The starting design was an antibody Fv modelled against a largely helical face of an acyl carrier protein from an unclassified Pseudomonas.

Target sequence: MDYFKSTRRNITPNSRLVEDLYIDSMSLVELVMALNESFAIELPEDEVAQWKTVRDICTSIVSCPHTMS

Starting design: VH: EVQLVQSGGGLVQPGRSLRLSCTASGFTSRPLQYSWVRQAPGKGLEWVGFIRNVAGVITTEYAASVKGRFTISRDDSKSIAYLQMNSLKTEDTAVYYCTRLEIKNIYWGQGTLVTVSS VL: DVVMTQSPLSLPVTPGEPASISCRSSQSLLSSLGFNRLDWYLQKPGQSPQLLIYLASKRASGVPDRFSGSGSGTDFTLKISRVEAEDVGVYYCMQQIPNSPATFGPGTKVDIK

Predicted complex (target, then binder):
Amino acid sequence: MDYFKSTRRNITPNSRLVEDLYIDSMSLVELVMALNESFAIELPEDEVAQWKTVRDICTSIVSCPHTMS
Amino acid sequence: EVQLVQSGGGLVQPGRSLRLSCTASGFTSRPLQYSWVRQAPGKGLEWVGFIRNVAGVITTEYAASVKGRFTISRDDSKSIAYLQMNSLKTEDTAVYYCTRLEIKNIYWGQGTLVTVSS
Amino acid sequence: DVVMTQSPLSLPVTPGEPASISCRSSQSLLSSLGFNRLDWYLQKPGQSPQLLIYLASKRASGVPDRFSGSGSGTDFTLKISRVEAEDVGVYYCMQQIPNSPATFGPGTKVDIK
């Protein structure tokens, strides 16, 4: 489920996107693009704006309506 | 429907201050980033700075030419970004654009002319 | 700072013909996620700039498919498959890699000849 390409092996659902993983705004855009493609979904921008941890990302992916192409 | 409307420009003397505003409407969430870009008359585009909100963490960066004189801020409850410009120089004369980063687009305001002249 | 260059700086075109603009950066724009942090903007006469291409190759919403972006690392190209009169203006590339000020290329002025 975790598509984050960090070199860190200790990524957990509680890992914080900025403080622990150093995600910036453009990295977040890139991550959303990668996830949308991989899962054939469209992550809602309002949910993305609220993300703080890896768990938040996973929750958004699981609850996102699937739109298979 | 989505719009960035800018205000606050004008003619000022060197050494004075101005605050530019950028009011967003029609968007469904707070943006990851606002930026300011300027364009001197007849010249190309120059990045001024950005303000980011990622996971509730606010960060800013500025071009060397304005660092220490300009401050970018945002009020997400009002969907407004600000550019506070202090100690203005004639070299700061430009049209100032605000931008708003969304996942699939970057939106630009209409531009605000700032003229710094004796 | 990352230096951006463009060529040509002036590009007279005939409607219906293709056009190509080159952008080069002094450093790689490839991110750790495998995306190139290179945008293309068009500023039509008297207007604000508008985004055409982001992440080197992705068209922004509402941009016609005659516009395409390609390239990776330090060399990038914007192509217009069939130029239209409404495509006149100044085209800018821009980079925003982490931990560096964003910078624009000098612009390419496209005019109908």
């Amino acid at each position: 489920m975790d598509y984050f390409k960090s070199t860190r092996r200790n990524i957990t659902p509680n890992s914080r996107l900025v403080e622990d993983l150093y995600i910036d705004s453009m990295s977040l855009v890139e991550l959303v693009m990668a996830l949308n493609e991989s899962f054939a979904i469209e992550l809602p921008e309002d949910e993305v704006a609220q993300w703080k941890t890896v768990r938040d990302i996973c929750t958004s992916i699981v609850s996102c309506p699937h739109t298979m192409s | 429907e989505v719009q960035l409307v800018q205000s606050g420009g004008g003619l000022v003397q060197p050494g004075r201050s101005l605050r530019l505003s950028c009011t967003a409407s029609g968007f469904t969430s707070r943006p990851l980033q606002y930026s300011w870009v300027r364009q001197a008359p007849g010249k190309g585009l120059e990045w001024v700075g950005f303000i980011r909100n990622v996971a509730g963490v606010i960060t800013t960066e500025y071009a060397a030419s304005v660092k220490g004189r300009f401050t970018i801020s945002r009020d997400d409850s009002k969907s407004i970004a600000y550019l506070q410009m202090n100690s203005l120089k004639t070299e700061d004369t430009a049209v100032y654009y605000c931008t708003r980063l969304e996942i699939k687009n970057i939106y630009w305001g209409q531009g605000t002319l700032v003229t710094v002249s004796s | 700072d990352v230096v951006m260059t463009q060529s040509p700086l002036s590009l007279p075109v005939t409607p219906g013909e293709p056009a190509s603009i080159s952008c080069r950066s002094s450093q790689s724009l490839l991110s750790s996620l495998g995306f190139n942090r290179l945008d293309w903007y068009l500023q039509k006469p008297g207007q604000s700039p508008q985004l055409l291409i982001y992440l080197a190759s992705k068209r922004a919403s509402g941009v016609p498919d005659r516009f395409s972006g390609s390239g990776s690392g330090t060399d990038f190209t914007l192509k217009i498959s069939r130029v239209e009169a409404e495509d006149v203006g100044v085209y800018y590339c821009m980079q925003q890699i982490p931990n560096s000020p964003a910078t624009f290329g000098p612009g390419t002025k496209v005019d109908i000849k």

Residues were numbered sequentially along each chain, not by an antibody scheme. The heavy-chain loops covered target Val18, Ser25, Leu28, Val29 and Ala49, while the light chain gathered around target Glu30 and Met33. All structures and binding outcomes were computed, and none was measured. Each candidate was built on, and compared with, the best design so far, termed the working design.

The first candidate combined heavy-chain L32I with light-chain F35Y. The leucine had touched target Leu28, and the phenylalanine target Glu30 and Met33. Predicted binding with this pair improved. The isoleucine added target Ser25, and the tyrosine hydrogen-bonded to the backbone of target Ala34, plausibly anchoring the ring through its hydroxyl. Both substitutions were carried forward, their separate contributions unknown.

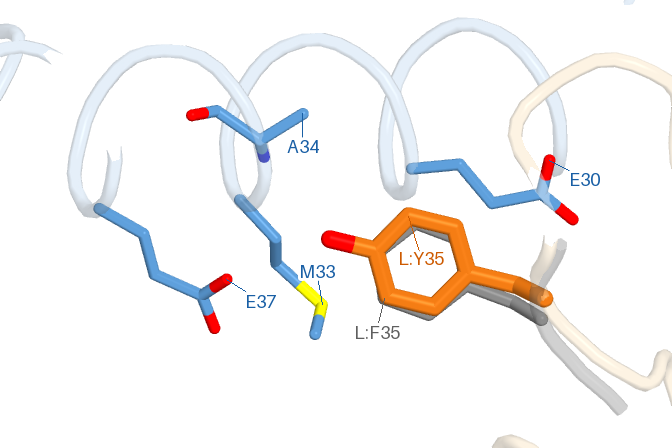
Light-chain F35Y beside target Glu30, Met33 and Ala34, with the old side chain gray, the new one orange and target residues blue. In every panel, a dashed line is a polar contact in that particular model; some don't hold up in repeat predictions, and the text doesn't count them.

Heavy-chain Q33I+I103R came with light-chain K58I. The glutamine had hydrogen-bonded to target Ser25, the isoleucine had lain against target Leu28, Val32, Glu45 and Val48, and the lysine had paired with target Glu37. What these substitutions produced was far weaker predicted binding. No reliable pose emerged, although placing arginine on a mostly nonpolar patch while removing polar partners elsewhere may have been costly.

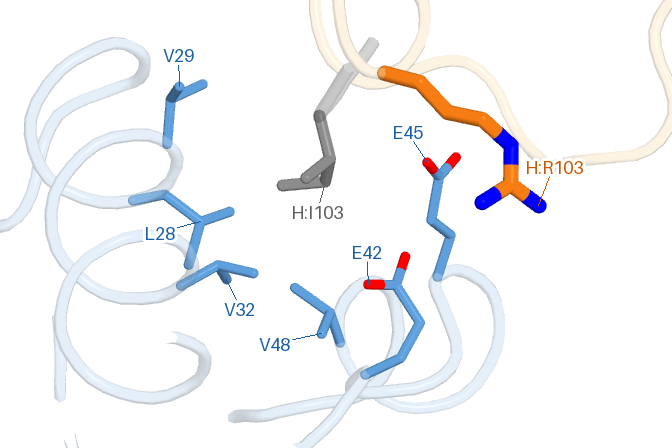
Heavy-chain I103R, laid onto the working design's pose, near target Leu28, Val32, Glu45 and Val48.

Heavy-chain I32F+R52E was joined by light-chain L55Y. The isoleucine had contacted target Ser25 and Leu28, the arginine target Asp24, and the leucine target Met26, Glu30 and Met33. Per the model, this set probably enhanced recognition of the target. Heavy-chain Phe32 extended to target Val48 and Ala49, heavy-chain Glu52 hydrogen-bonded to target Ser25, and light-chain Tyr55 added target Val29 and a hydrogen bond to Glu30. The larger rings presumably covered the nonpolar surface more fully. All three substitutions entered the working design.

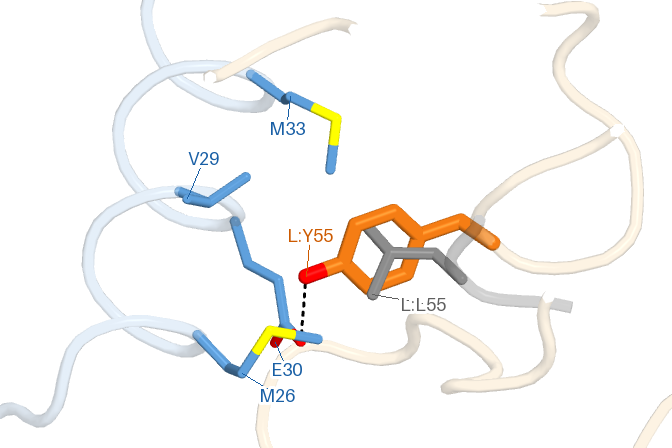
Light-chain L55Y among target Met26, Val29, Glu30 and Met33.

Heavy-chain V54G and light-chain Y35R replaced a valine resting on target Val18, Asp24 and Ser25 and the tyrosine bonded to target Ala34. Assessed against the target, this variant showed a large loss in computed affinity. The arginine formed a salt bridge with target Glu37, but the glycine only grazed target Val18. The new charge pair apparently could not offset the lost packing and hydrogen bonds.

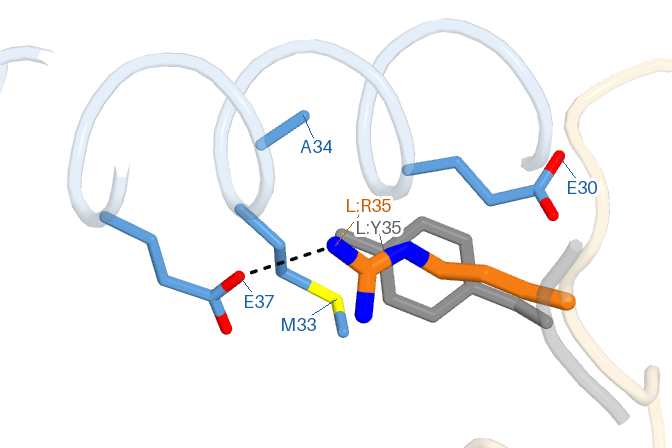
Light-chain Y35R with target Glu30, Met33, Ala34 and Glu37.

Heavy-chain R30N+E102T accompanied the light-chain reversion Y55L. The arginine had bonded to the backbone of target Ala49, the glutamate had sat near target Glu45, and the tyrosine had spanned target Met26 to Met33. Following these substitutions, the Fv was expected to bind about as tightly as the working design, which was retained. The new heavy-chain residues made little contact, and the leucine kept only target Glu30. Relief of charge repulsion may have balanced those losses.

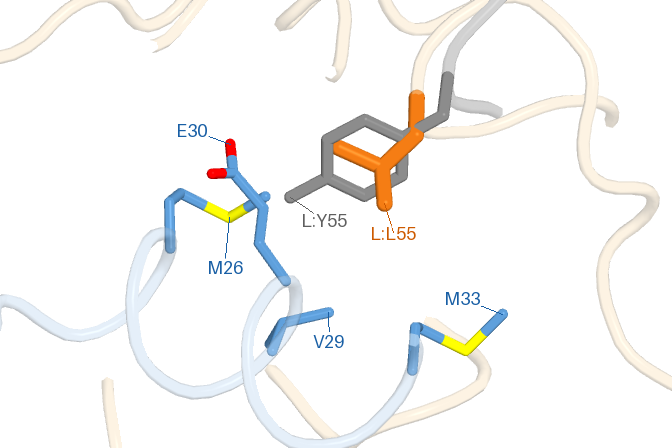
Light-chain Y55L facing target Met26, Val29, Glu30 and Met33.

Heavy-chain V57I+K104G altered a valine touching target Val18 and a lysine paired with target Glu42. For this variant, the predicted strength of binding persisted at about the same level, and neither substitution was adopted. The longer isoleucine also reached target Glu19, while glycine gave up the salt bridge. The effects may have cancelled, or both may have been small.

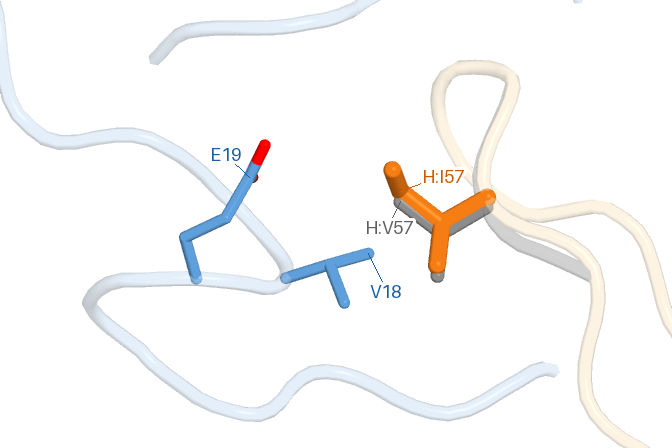
Heavy-chain V57I beside target Val18 and Glu19.

Heavy-chain T28H+F32Y changed a threonine without stable contacts and the phenylalanine lying on target Ser25, Leu28, Val48 and Ala49. Modelled binding with this pair worsened. The histidine found no partner, and the tyrosine retained only target Leu28, suggesting that its hydroxyl fitted poorly into this mainly nonpolar site.

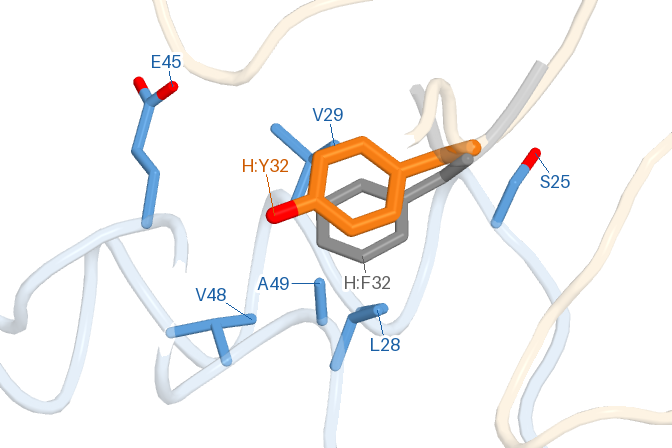
Heavy-chain F32Y near target Ser25, Leu28, Val48 and Ala49.

Heavy-chain R30V+A55W was combined with light-chain Y35F. The outgoing residues had hydrogen-bonded to target Ala49, Lys52 and Ala34, respectively. What the combination produced in the model was much weaker binding. The tryptophan packed against target Leu17, Val18, Ile23, Leu28 and Trp51 and bonded to the target backbone, yet the earlier hydrogen bonds disappeared. Those losses or crowding may have mattered, but the contacts did not explain so large a decline.

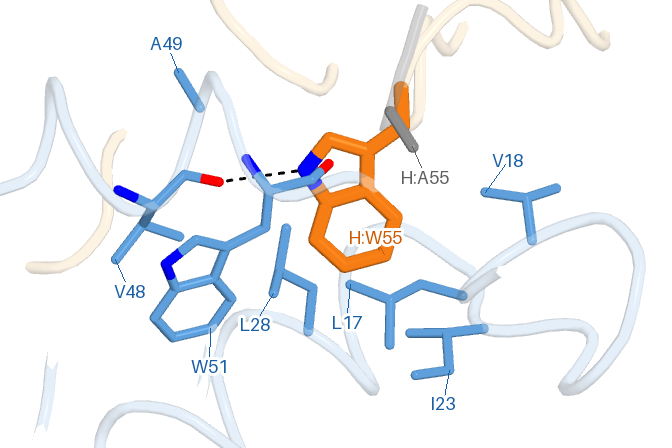
Heavy-chain A55W among target Leu17, Val18, Ile23, Leu28 and Trp51.

Heavy-chain F32G+L101P came with light-chain Y35L. The phenylalanine had covered the patch around target Leu28, the leucine had touched target Val29, and the tyrosine had bonded to target Ala34. According to the model, these substitutions probably impaired recognition severely. The complex could not be placed with confidence, so lost aromatic packing and loop distortion by glycine or proline remained conjectures.

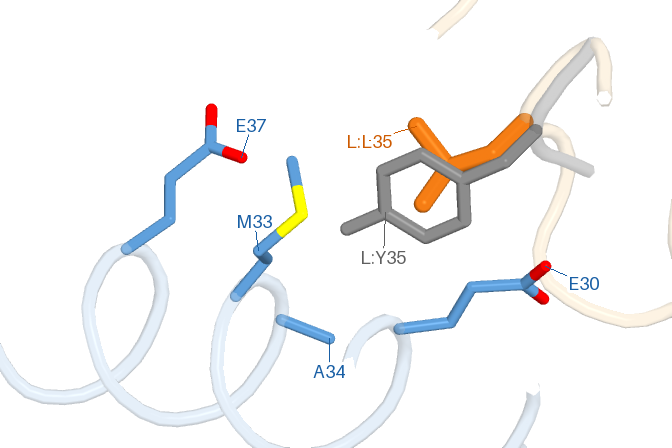
Light-chain Y35L with target Glu30, Met33, Ala34 and Glu37.

Heavy-chain R30Q+F32Y and light-chain Y35I replaced the side chains bonded to the target backbone at Ala49 and Ala34, along with the ring over target Leu28 and Val48. This variant registered a loss in predicted affinity. The glutamine touched target Ala49 without bonding, and the isoleucine kept only target Glu30. Heavy-chain Tyr32 again held only target Leu28, consistent with a poorly accommodated hydroxyl.

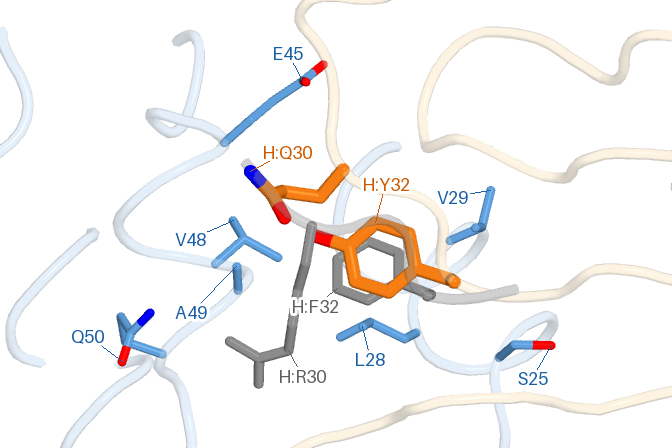
Heavy-chain R30Q+F32Y near target Leu28, Val48, Ala49 and Gln50.

Heavy-chain S29M+Q33D was paired with the light-chain framework substitution Y54T. The serine had contacted target Asp46, the glutamine had bonded to target Ser25, and the tyrosine had skimmed target Met33. Following these changes, the Fv was predicted to bind less tightly. The methionine lay against target Glu45, and the threonine made no lasting contact. The aspartate preserved the hydrogen bond, but its charge may have been unfavorable near target Asp24.

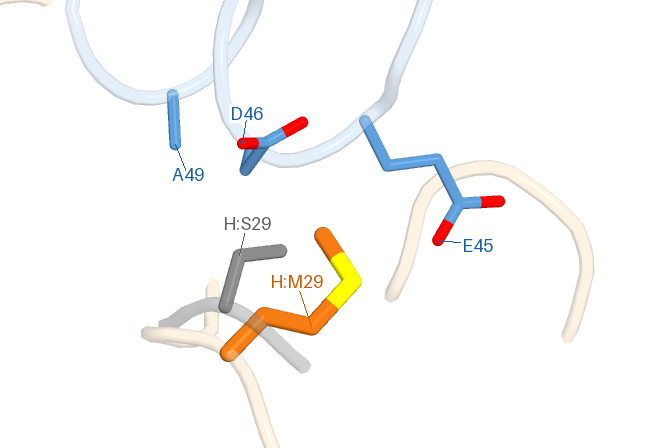
Heavy-chain S29M beside target Glu45, Asp46 and Ala49.

Heavy-chain A55G accompanied light-chain S31L+R37Y. The alanine had contacted target Lys52 and the serine had bonded to target Glu30, while the arginine had formed a salt bridge with that glutamate and a hydrogen bond with target Ser27. For this variant, computed binding strength shrank sharply. The tyrosine hydrogen-bonded to target Glu30, whereas the glycine and leucine made little or no contact. A neutral ring was probably a poor replacement for a positive charge on this acidic surface.

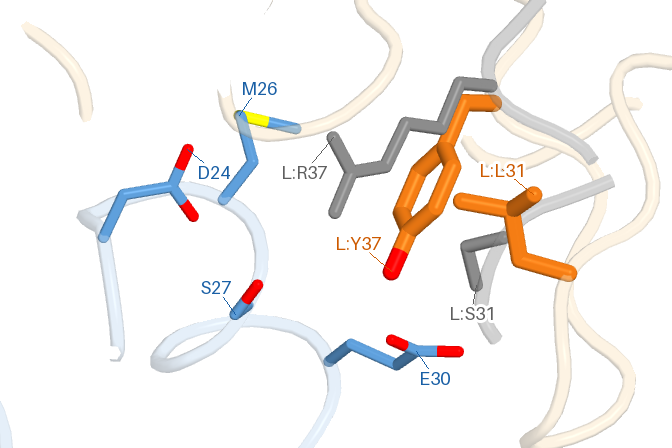
Light-chain S31L+R37Y with target Asp24, Met26, Ser27 and Glu30.

Heavy-chain Q33D and light-chain Y55L were then tested together, replacing hydrogen-bond partners of target Ser25 and Glu30, respectively. Predicted binding with the pair worsened. The aspartate kept its bond, while the leucine merely touched target Glu30 and lost Met26, Val29 and Met33. Because Y55L had been tolerated in other company, either the added negative charge or uncompensated loss of packing could have been responsible.

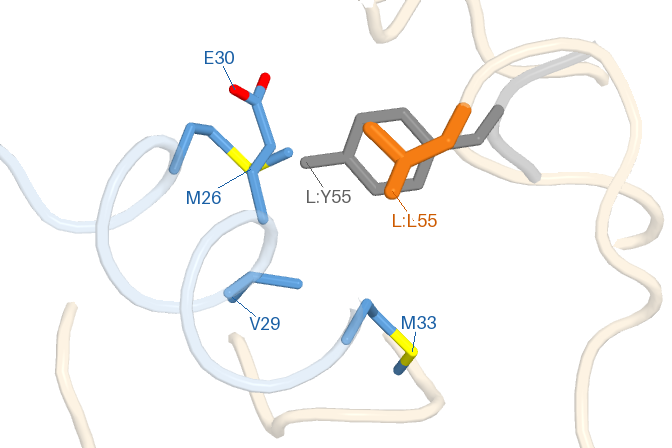
Light-chain Y55L alongside target Met26, Val29, Glu30 and Met33.

Heavy-chain R30L+L101I+K104N changed residues that had engaged target Ala49, Val29 and Glu42, respectively. What this set produced was weaker modelled binding. Each new side chain only brushed the target, so the combined loss of a hydrogen bond, nonpolar packing and a salt bridge was the likely cause.

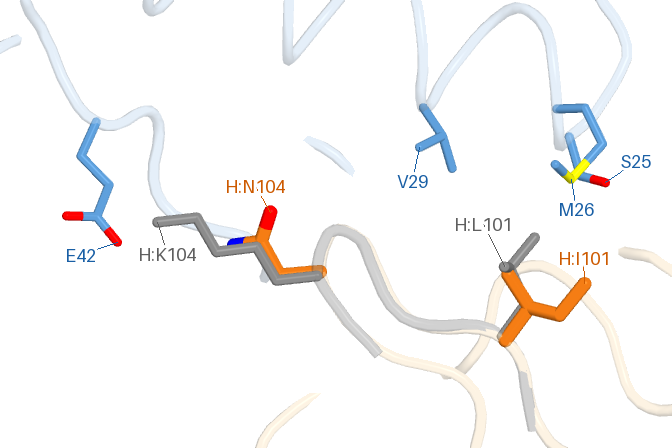
Heavy-chain L101I+K104N near target Ser25, Met26, Val29 and Glu42.

Heavy-chain F32K was combined with light-chain L33D+Y35F. The phenylalanine had occupied the patch around target Leu28, and both light-chain residues had rested on target Glu30. Per the model, recognition of the target was probably much impaired. No dependable pose was obtained, though lysine on a nonpolar patch and aspartate beside a glutamate were both plausible liabilities.

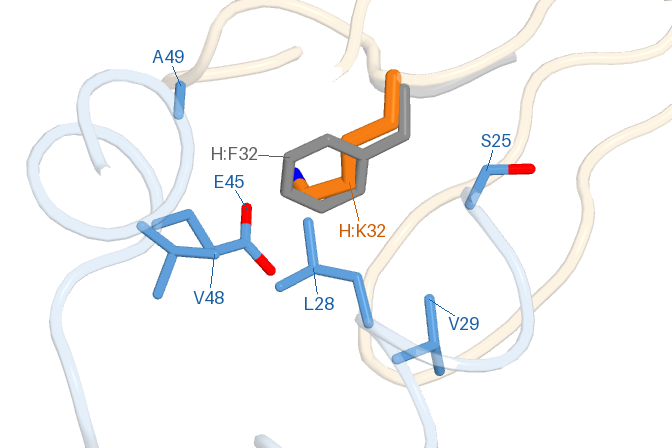
Heavy-chain F32K with target Ser25, Leu28, Val48 and Ala49.

Heavy-chain P31G+V57I came with light-chain P98H. The heavy-chain proline had lacked stable contacts, the valine had touched target Val18, and the light-chain proline had grazed target Asp24. This variant showed a gain in predicted affinity and became the working design. The isoleucine again added target Glu19, while neither glycine nor histidine engaged the target steadily. V57I had earlier been part of a neutral candidate, so the source of the gain was unclear; removing the prolines may have let the loops settle differently.

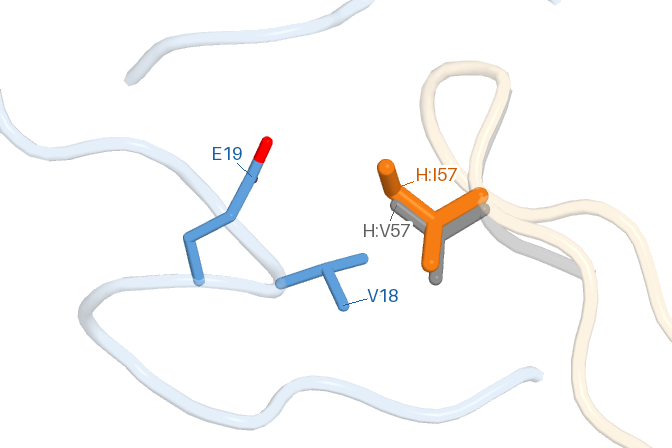
Heavy-chain V57I next to target Val18 and Glu19.

Heavy-chain T28Q was joined by light-chain S31P+R37H. The threonine had skimmed target Glu45 and Asp46, and the serine and arginine had both held target Glu30. Following these substitutions, the Fv was expected to bind less tightly. The glutamine and proline made only marginal contact, and the histidine offered target Glu30 a hydrogen bond in place of the salt bridge. Light-chain Tyr55 also lost its bond to that glutamate, again suggesting that the surrounding polar network mattered.

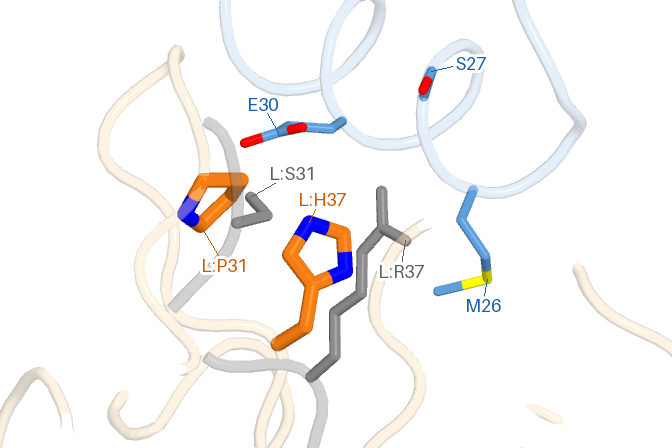
Light-chain S31P+R37H beside target Met26, Ser27 and Glu30.

The best design overall carried heavy-chain P31G+L32F+R52E+V57I and light-chain F35Y+L55Y+P98H. Its predicted binding was far better than that of the starting design, and its interface was modelled with moderate confidence.

Final design: VH: EVQLVQSGGGLVQPGRSLRLSCTASGFTSRGFQYSWVRQAPGKGLEWVGFIENVAGIITTEYAASVKGRFTISRDDSKSIAYLQMNSLKTEDTAVYYCTRLEIKNIYWGQGTLVTVSS VL: DVVMTQSPLSLPVTPGEPASISCRSSQSLLSSLGYNRLDWYLQKPGQSPQLLIYYASKRASGVPDRFSGSGSGTDFTLKISRVEAEDVGVYYCMQQIHNSPATFGPGTKVDIK

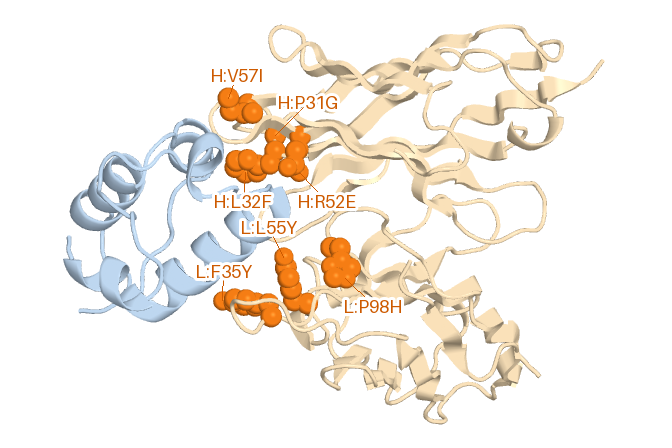
The whole final complex, with the target pale blue, the Fv pale orange and side chains that differ from the start as orange spheres.

Because substitutions always came in groups, preferences at single positions were inferred. The predictions favored aromatic rings on the target's helices: phenylalanine at heavy-chain 32 over target Leu28, Val48 and Ala49, and tyrosines at light-chain 35 and 55, which packed against target Met33 and hydrogen-bonded to target Ala34 and Glu30, respectively. They also favored keeping positively charged light-chain Arg37 and small, polar light-chain Ser31 at target Glu30. Heavy-chain Gln33 and Glu52 supplied hydrogen bonds to target Ser25, while aliphatic side chains at heavy-chain 54, 57, 101 and 103 covered target Val18, Val29 and Val32.

The predictions disfavored candidates that put a hydroxyl, a charge or glycine at heavy-chain 32, replaced light-chain Tyr35 or Arg37, stripped the side chain from heavy-chain 54, placed arginine at heavy-chain 103, or introduced aspartate at position 33 of either chain. An added salt bridge or a bulky tryptophan did not rescue predicted binding when established packing or hydrogen bonds were given up alongside it.